Student: The target is a DUF2911 domain-containing protein from Gemmatimonadota, possibly just one domain of it: MALLFALSALGAGDVEAQASTCQFRGEPAALAERPSPLDSVEVRLGDAAAKLCYGRPSARGRTMIGGEDPYGSPWRLGANEPTTLHLPFPATIGNVPVQPGSYSLYAIPEQGAWTIVVNGNTNRWGIPINPDVRRSDIGSFEVETMPTSSHVETMTFRFEGSGTSGALVFAWENTMFRIPITRR

The starting design is a 63-residue minibinder: MAFKLPEYPSQRLILLAFFKLYKKELEEKAGKKLTTEEEIEEVLYGSEELMKFYIKWIRENDF

The predicted pose of the binder on its target:
């Protein structure tokens, strides 16, 4: 056990902004080798844009939602780093009002409606979502799920919006849902 | 150790793999045999030292 601790000096605080608009931990070359690539989504509401940052896992012949990621348990809604939403304006996420700042999002998957949780702690790894992380929960709301038209192999967020209102649209495997976002 | 986790292992598989590797340490901390995921999480999440080690292990394995 002691020998494993001696090898942990690298990777902390290395931020690479030029190829990605999202922060990550570790060496830039390791980012390119990830099975779950880091990606971002522009969330334009009016004259300003927020940004969603997330890792994109793939199913690879497995059942992920409701299988490997069980119903009823907190799930990081992505891979690697936490799924984060960076707001330059005050907003409402679902029905959770927030000030400008950075927030993480996680989910509790279910066979019906899912719970989406807005959390104030972005300075963490995407897992575990334990009681310490949950003490930073700001609020939560339910989203109705819908079937996708076909299998979505790699988890994908998109943004759909006009004016000061829109939604982040999640799809993975055969599940999709919308997270409303309104600029205040 | 010969077992290998799949790419993007589930949070559950990560917990169970950690338990398999560190069962003795976790049961010594708990003072009892651990037989459920809830019990494993309780002892792990209840110790600042164990949590720091767990998070470091997760990051070093790109989970």
């Amino acid at each position: 056990m002691a020998l494993l601790f001696a090898l942990s000096a690298l990777g902390a605080g290395d931020v690479e902004a030029q190829a990605s608009t999202c922060q990550f931990r570790g060496e830039p070359a390791a980012l390119a080798e990830r099975p779950s690539p880091l990606d971002s989504v522009e969330v334009r509401l009016g004259d300003a844009a927020a940004k969603l940052c997330y890792g994109r896992p793939s199913a690879r012949g497995r059942t992920m939602i409701g299988g490997e990621d069980p119903y009823g348990s907190p799930w990081r809604l992505g891979a690697n780093e936490p799924t984060t939403l960076h707001l330059p304006f005050p907003a409402t996420i679902g029905n959770v009002p927030v000030q400008p700042g950075s927030y993480s999002l996680y989910a509790i998957p279910e066979q019906g409606a899912w719970t989406i949780v807005v959390n104030g702690n972005t300075n963490r790894w995407g897992i575990p979502i334990n009681p310490d992380v949950r003490r930073s929960d700001i609020g939560s709301f339910e989203v109705e799920t819908m079937p996708t038209s076909s299998h979505v192999e790699t988890m994908t967020f998109r943004f759909e919006g006009s004016g000061t209102s829109g939604a982040l649209v999640f799809a993975w495997e055969n599940t999709m849902f919308r997270i409303p976002i309104t600029r205040r | 150790m010969a077992f290998k986790l799949p790419e993007y292992p589930s949070q559950r598989l990560i917990l169970l793999a950690f338990f398999k590797l560190y069962k003795k340490e976790l049961e010594e901390k708990a003072g009892k045999k651990l037989t459920t995921e809830e019990e494993i999480e309780e002892v792990l999440y209840g110790s600042e030292e164990l949590m720091k080690f767990y998070i470091k292990w997760i990051r070093e394995n790109d989970f």

How does it sit on the target?

Tutor: The predictions cannot place it reliably. Every structure and binding outcome here comes from computation, not measurement. Each candidate adds binder mutations to the current lead, initially this design, and is compared with it.

Student: What do Y8Q, in the loop before helix 1, and I58R, in helix 3, do?

Tutor: Their predicted effect is negative. An aromatic ring and a hydrophobic side chain give way to polar groups, but neither design is placed well enough for contacts to explain the drop.

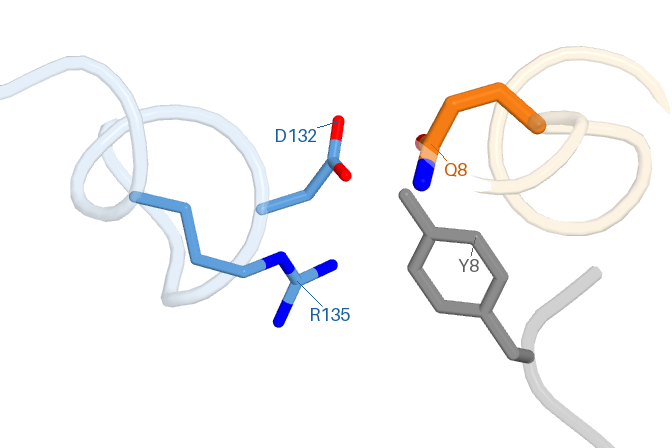
Y8Q near target Asp132 and Arg135, binders superimposed, with the old side chain gray, the new one orange and target residues blue. In every panel, a dashed line is a polar contact in that particular model; some don't hold up in repeat predictions, and the text doesn't count them.

Student: And Y54M with K56R, both in helix 3?

Tutor: That candidate scores below the start. It loses a ring and keeps a positive charge, with no dependable contacts to interpret.

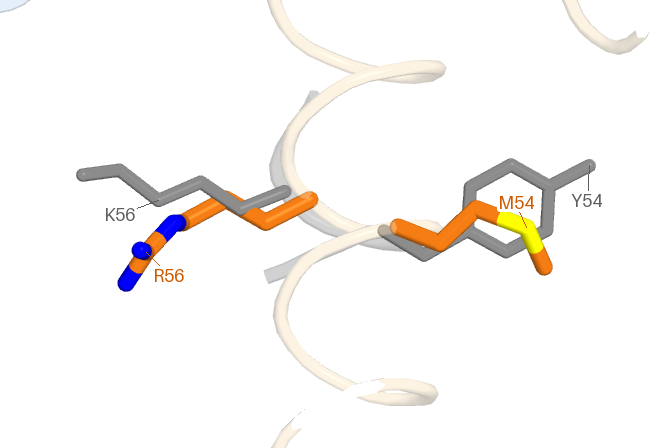
Y54M and K56R, binders superimposed, with no target residue close enough to draw.

Student: What about M51L in helix 3 and F63W at the C-terminus?

Tutor: It ranks lower too. Both positions stay hydrophobic, and the placement remains uncertain, leaving the cause unclear.

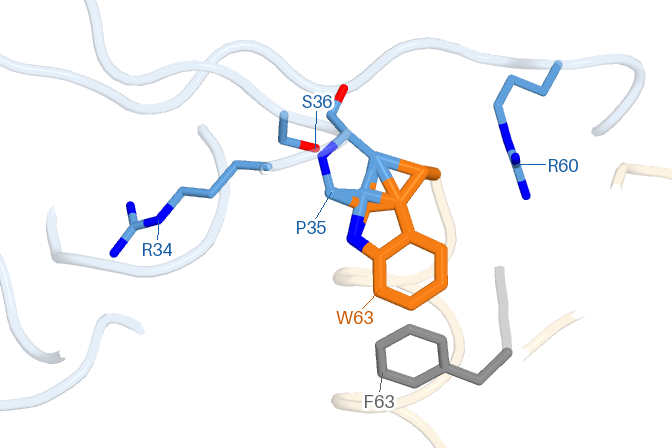
F63W, binders superimposed, near target Arg34, Pro35, Ser36 and Arg60.

Student: How does E25N, in helix 1, fare with F63Y?

Tutor: It ranks about level, so the start remains the current lead. Removing a charge and adding a hydroxyl leaves the binder's position unresolved.

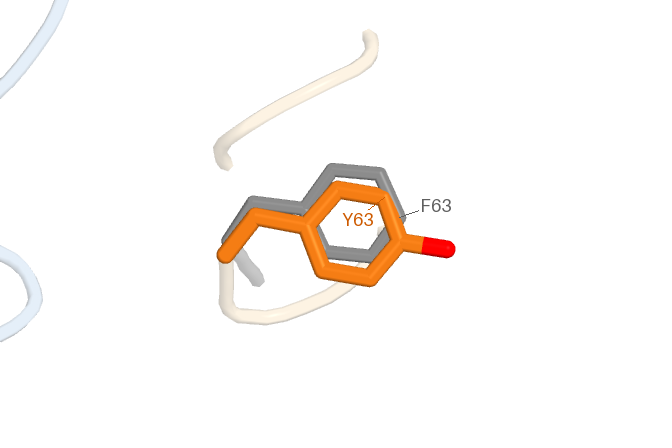
F63Y, with no target residue close enough to draw.

Student: What about F53A and K56I, in helix 3?

Tutor: This candidate scores far above the start and becomes the current lead. The binder now has a defined placement, yet neither Ala53 nor Ile56 consistently touches the target. The pair may help helix 3 settle within the binder, though that is an inference, and neither mutation can be credited alone.

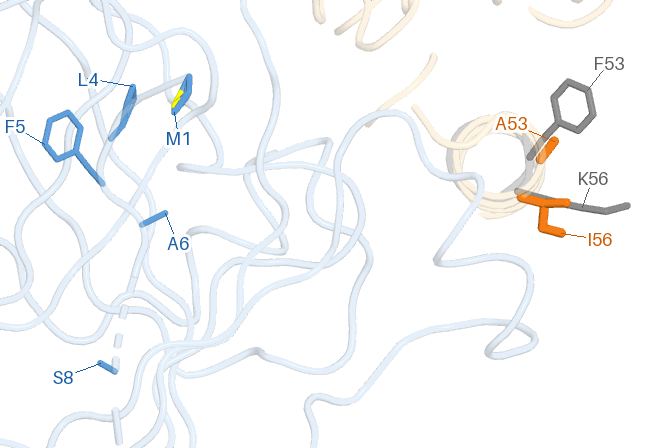
F53A and K56I, with target Met1, Leu4, Phe5, Ala6 and Ser8.

Student: With those carried forward, what do E7D in the early loop and Q11D in helix 1 do?

Tutor: The predicted effect is strongly negative. In the current lead, Glu7 rests against target Pro35 and Arg60, forms a salt bridge with that arginine, and hydrogen-bonds through its backbone to target Arg62. Binder Gln11 bonds to the backbone of target Pro74 and touches Ile127. The shorter aspartates leave no reliable placement, and this pair alone cannot show which is responsible.

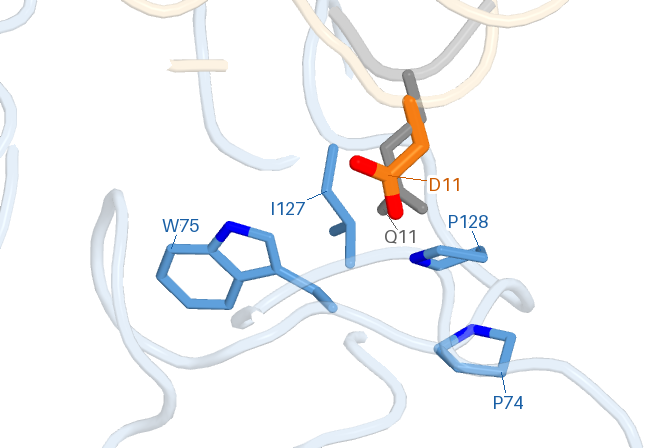
Q11D near target Pro74, Trp75, Ile127 and Pro128.

Student: And M51Y with F63I?

Tutor: It ranks far lower, and the placement becomes uncertain. Binder Met51 only grazes target Pro128 and Asn130, while the backbone of binder Phe63 hydrogen-bonds to target Arg76 and Trp125. Tyrosine might crowd the first site, or branched isoleucine might shift the terminal backbone.

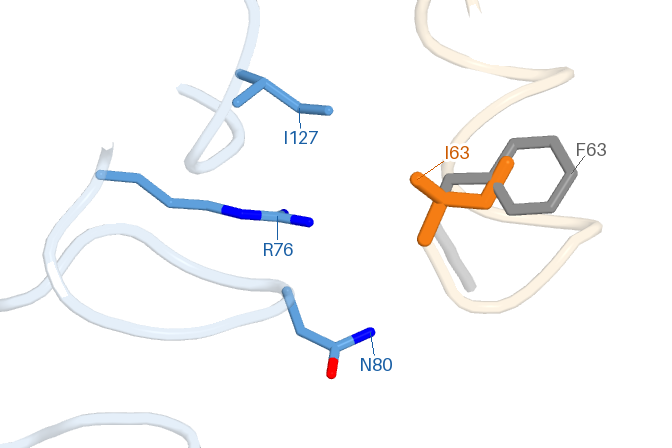
F63I near target Arg76, Asn80 and Ile127.

Student: What happens with Y45Q in helix 2 and D62Y in the tail?

Tutor: The candidate scores far below the current lead, with no settled position. Binder Tyr45 lies against target Pro128, Asn130 and Pro131, and binder Asp62 bonds through its backbone to target Asn80. Aromatic faces suit proline rings, so glutamine may be a poor substitute; a bulky residue at 62 could also disturb the tail.

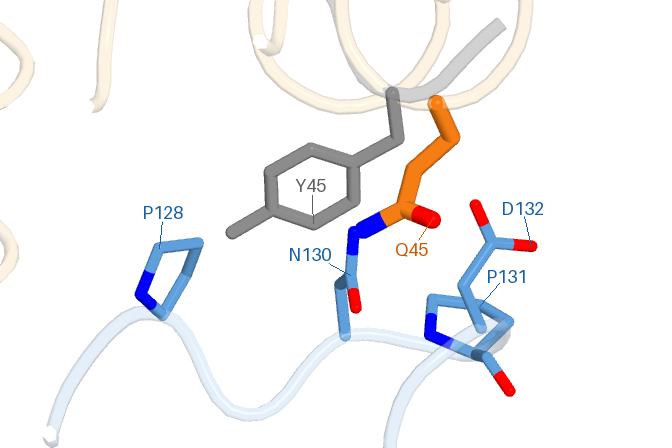
Y45Q, binders superimposed, near target Pro128, Asn130, Pro131 and Asp132.

Student: How about S10Y, just before helix 1, with M51S?

Tutor: Here the predicted effect is large and negative. Binder Ser10 sits against target Glu68, where tyrosine may not fit, and serine at 51 probably cannot reach target Pro128 or Asn130. The candidate has no trustworthy placement to confirm either idea.

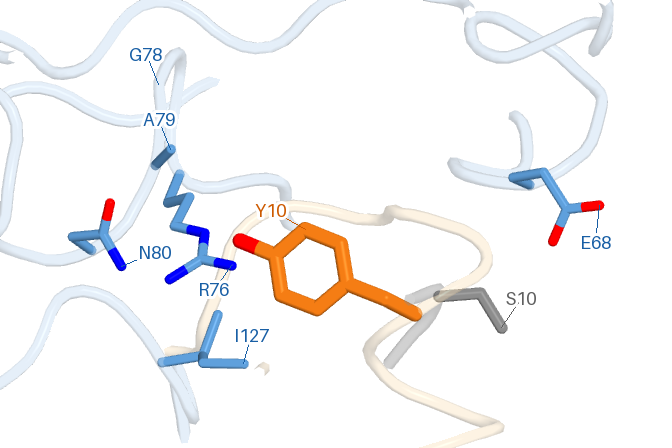
S10Y, binders superimposed, with target residues including Glu68, Arg76 and Asn80.

Student: And S10N with I55W, in helix 3?

Tutor: That ranks much lower and loses its defined position. Both side chains grow at existing contacts, binder Ser10 against target Glu68 and binder Ile55 against target Pro128, so crowding at either is plausible.

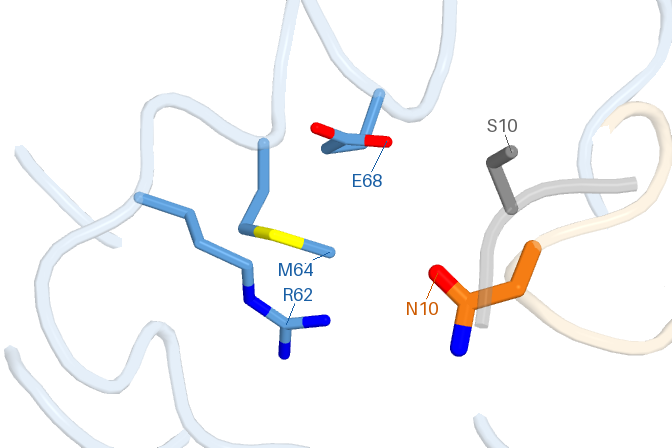
S10N, binders superimposed, near target Arg62, Met64 and Glu68.

Student: What do Q11M and Y45F do?

Tutor: They score far below the current lead, leaving the placement unresolved. Methionine cannot reproduce glutamine's side-chain hydrogen bond to the backbone of target Pro74. Phenylalanine keeps the ring that meets target Pro128 and Pro131, so position 11 is the likelier cause, though the lost hydroxyl could matter.

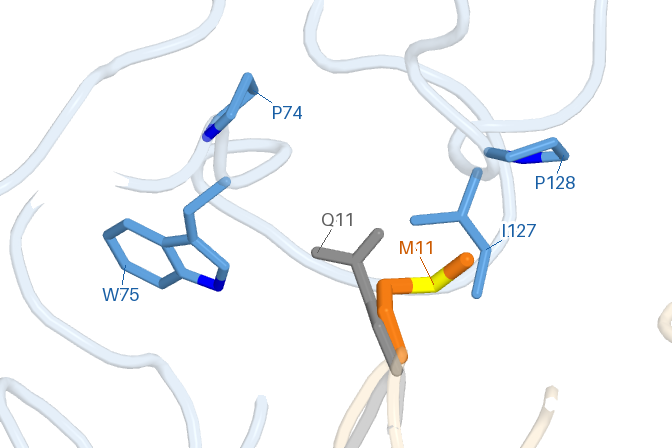
Q11M, binders superimposed, near target Pro74, Trp75, Ile127 and Pro128.

Student: What about Y8M with F63T?

Tutor: The predicted effect is sharply negative, and no clear placement survives. Binder Tyr8 nestles among target Pro57, Met64 and Ala79, hydrogen-bonds to Trp75 and the Gly78 backbone, and uses its own backbone to bond to target Arg62. Methionine offers neither ring nor hydroxyl. Threonine at 63 may also unsettle the tail's bonds to target Arg76 and Trp125.

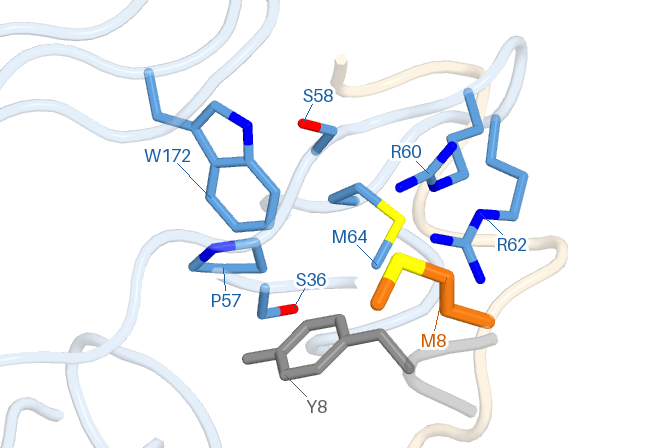
Y8M, binders superimposed, with target residues including Pro57, Arg62, Met64 and Trp172.

Student: How does E7D fare with E48K, in helix 3?

Tutor: It ranks higher, and both mutations join the current lead. Binder Asp7 keeps the contacts with target Pro35, Arg60 and Arg62 but loses the salt bridge, while binder Tyr8 gains a contact with target Trp172. Binder Lys48 makes no lasting contact, and the credit cannot be divided. Since Asp7 is tolerated here, Q11D looks the likelier cause of the drop in the earlier pairing.

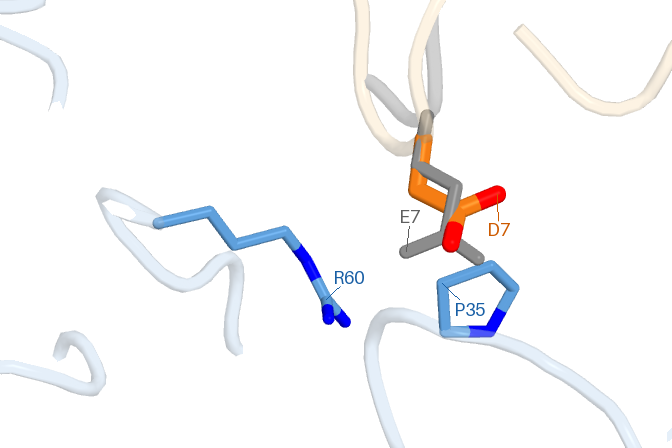
E7D beside target Pro35 and Arg60.

Student: What happens with Y8L and M51L?

Tutor: This candidate scores far below the current lead and sits differently. Binder Leu8 touches target Gly61 instead of filling the tyrosine's pocket, and residue 51 moves from target Asn130 to Glu33 and Arg34. Losing the tyrosine plausibly removes an anchor, although M51L may contribute.

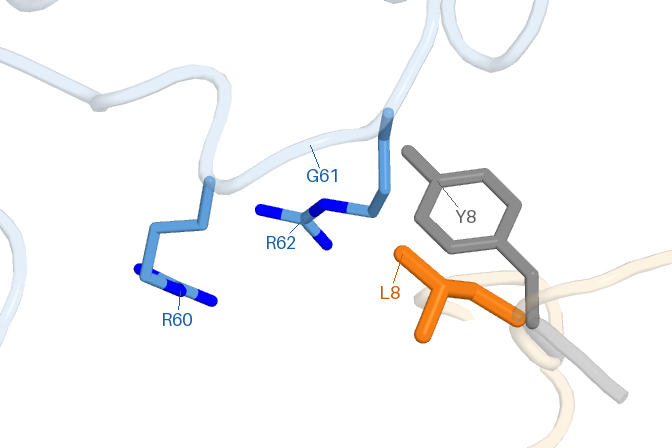
Y8L, binders superimposed, near target Arg60, Gly61 and Arg62.

Student: And Y8F with F63E?

Tutor: It ranks far lower, without a dependable placement. Phenylalanine keeps the ring but lacks the hydroxyl for bonding to target Trp75 and Gly78. That may be costly, but so may the extra charge at 63, whose backbone meets target Arg76 and Trp125 in the current lead.

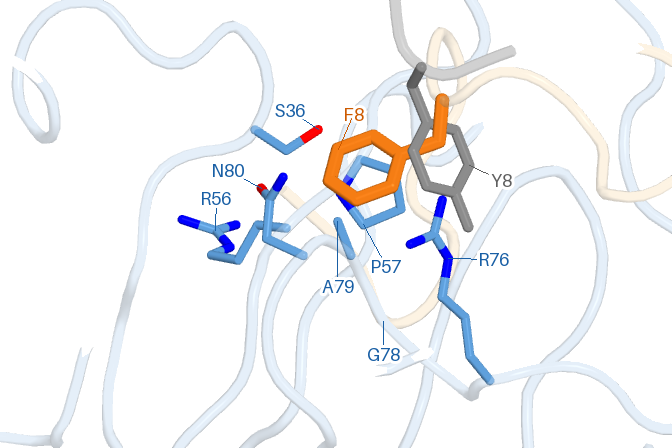
Y8F, binders superimposed, with target residues including Pro57, Gly78 and Ala79.

Student: What about D7Y with S10N?

Tutor: Their predicted effect is strongly negative, and the binder's position becomes uncertain. Tyrosine replaces a small acid beside target Pro35 and Arg60, while asparagine enlarges the residue facing target Glu68. Either could distort the loop that presents binder Tyr8.

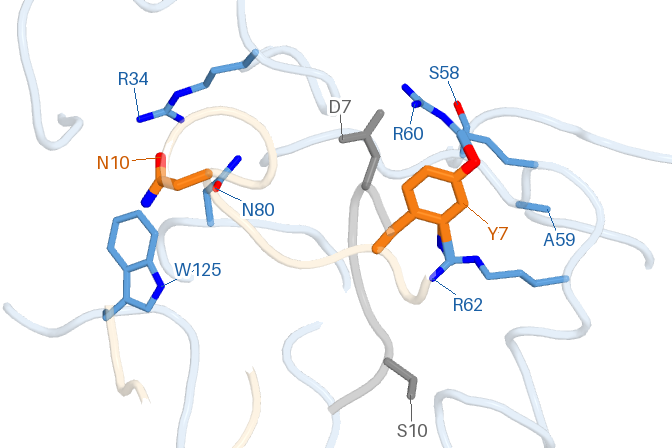
D7Y and S10N, with target residues including Arg34, Arg60 and Arg62.

Student: Which design ranks highest overall?

Tutor: The one carrying E7D, E48K, F53A and K56I, which scores far above the start and has a confidently predicted interface: MAFKLPDYPSQRLILLAFFKLYKKELEEKAGKKLTTEEEIEEVLYGSKELMKAYIIWIRENDF

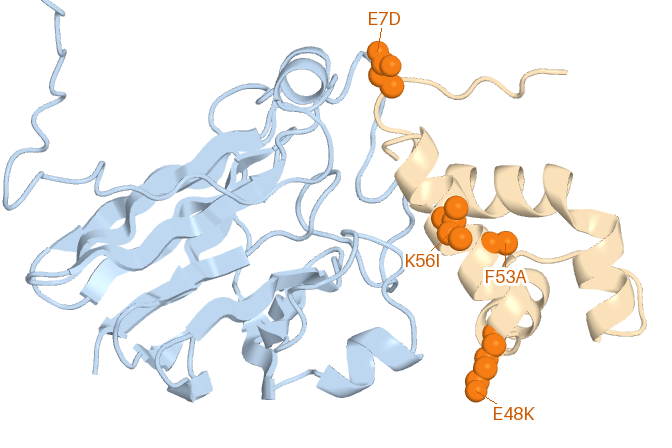
The final complex, target pale blue and binder pale orange, with side chains that differ from the start as orange spheres.

Student: So what does this target want from a binder?

Tutor: The predictions favor tyrosine at binder position 8, its ring among target Pro57, Met64, Ala79 and Trp172, and its hydroxyl bonding to Trp75 and Gly78. Around it they favor an acidic residue at 7, a small serine at 10, and glutamine at 11 to reach the backbone of target Pro74 and Arg76. Binder Arg12 adds contacts with target Asp69 and Pro70.

A second patch, the target loop from Trp125 to Pro131, takes aromatic and hydrophobic side chains from binder Tyr45, Met51, Tyr54, Ile55 and Ile58. Binder Arg59 also leans on target Trp125, despite lying near the like charge of target Arg25. The binder's Asp62 and Phe63 supply backbone hydrogen bonds, and away from the interface, Ala53 with Ile56 is the favored pair.

The predictions argue against replacing Tyr8, Gln11, Tyr45 or Phe63, or putting bulky residues at 7, 10, 55 or 62. Because the mutations come in pairs, each of those single-position warnings remains an inference.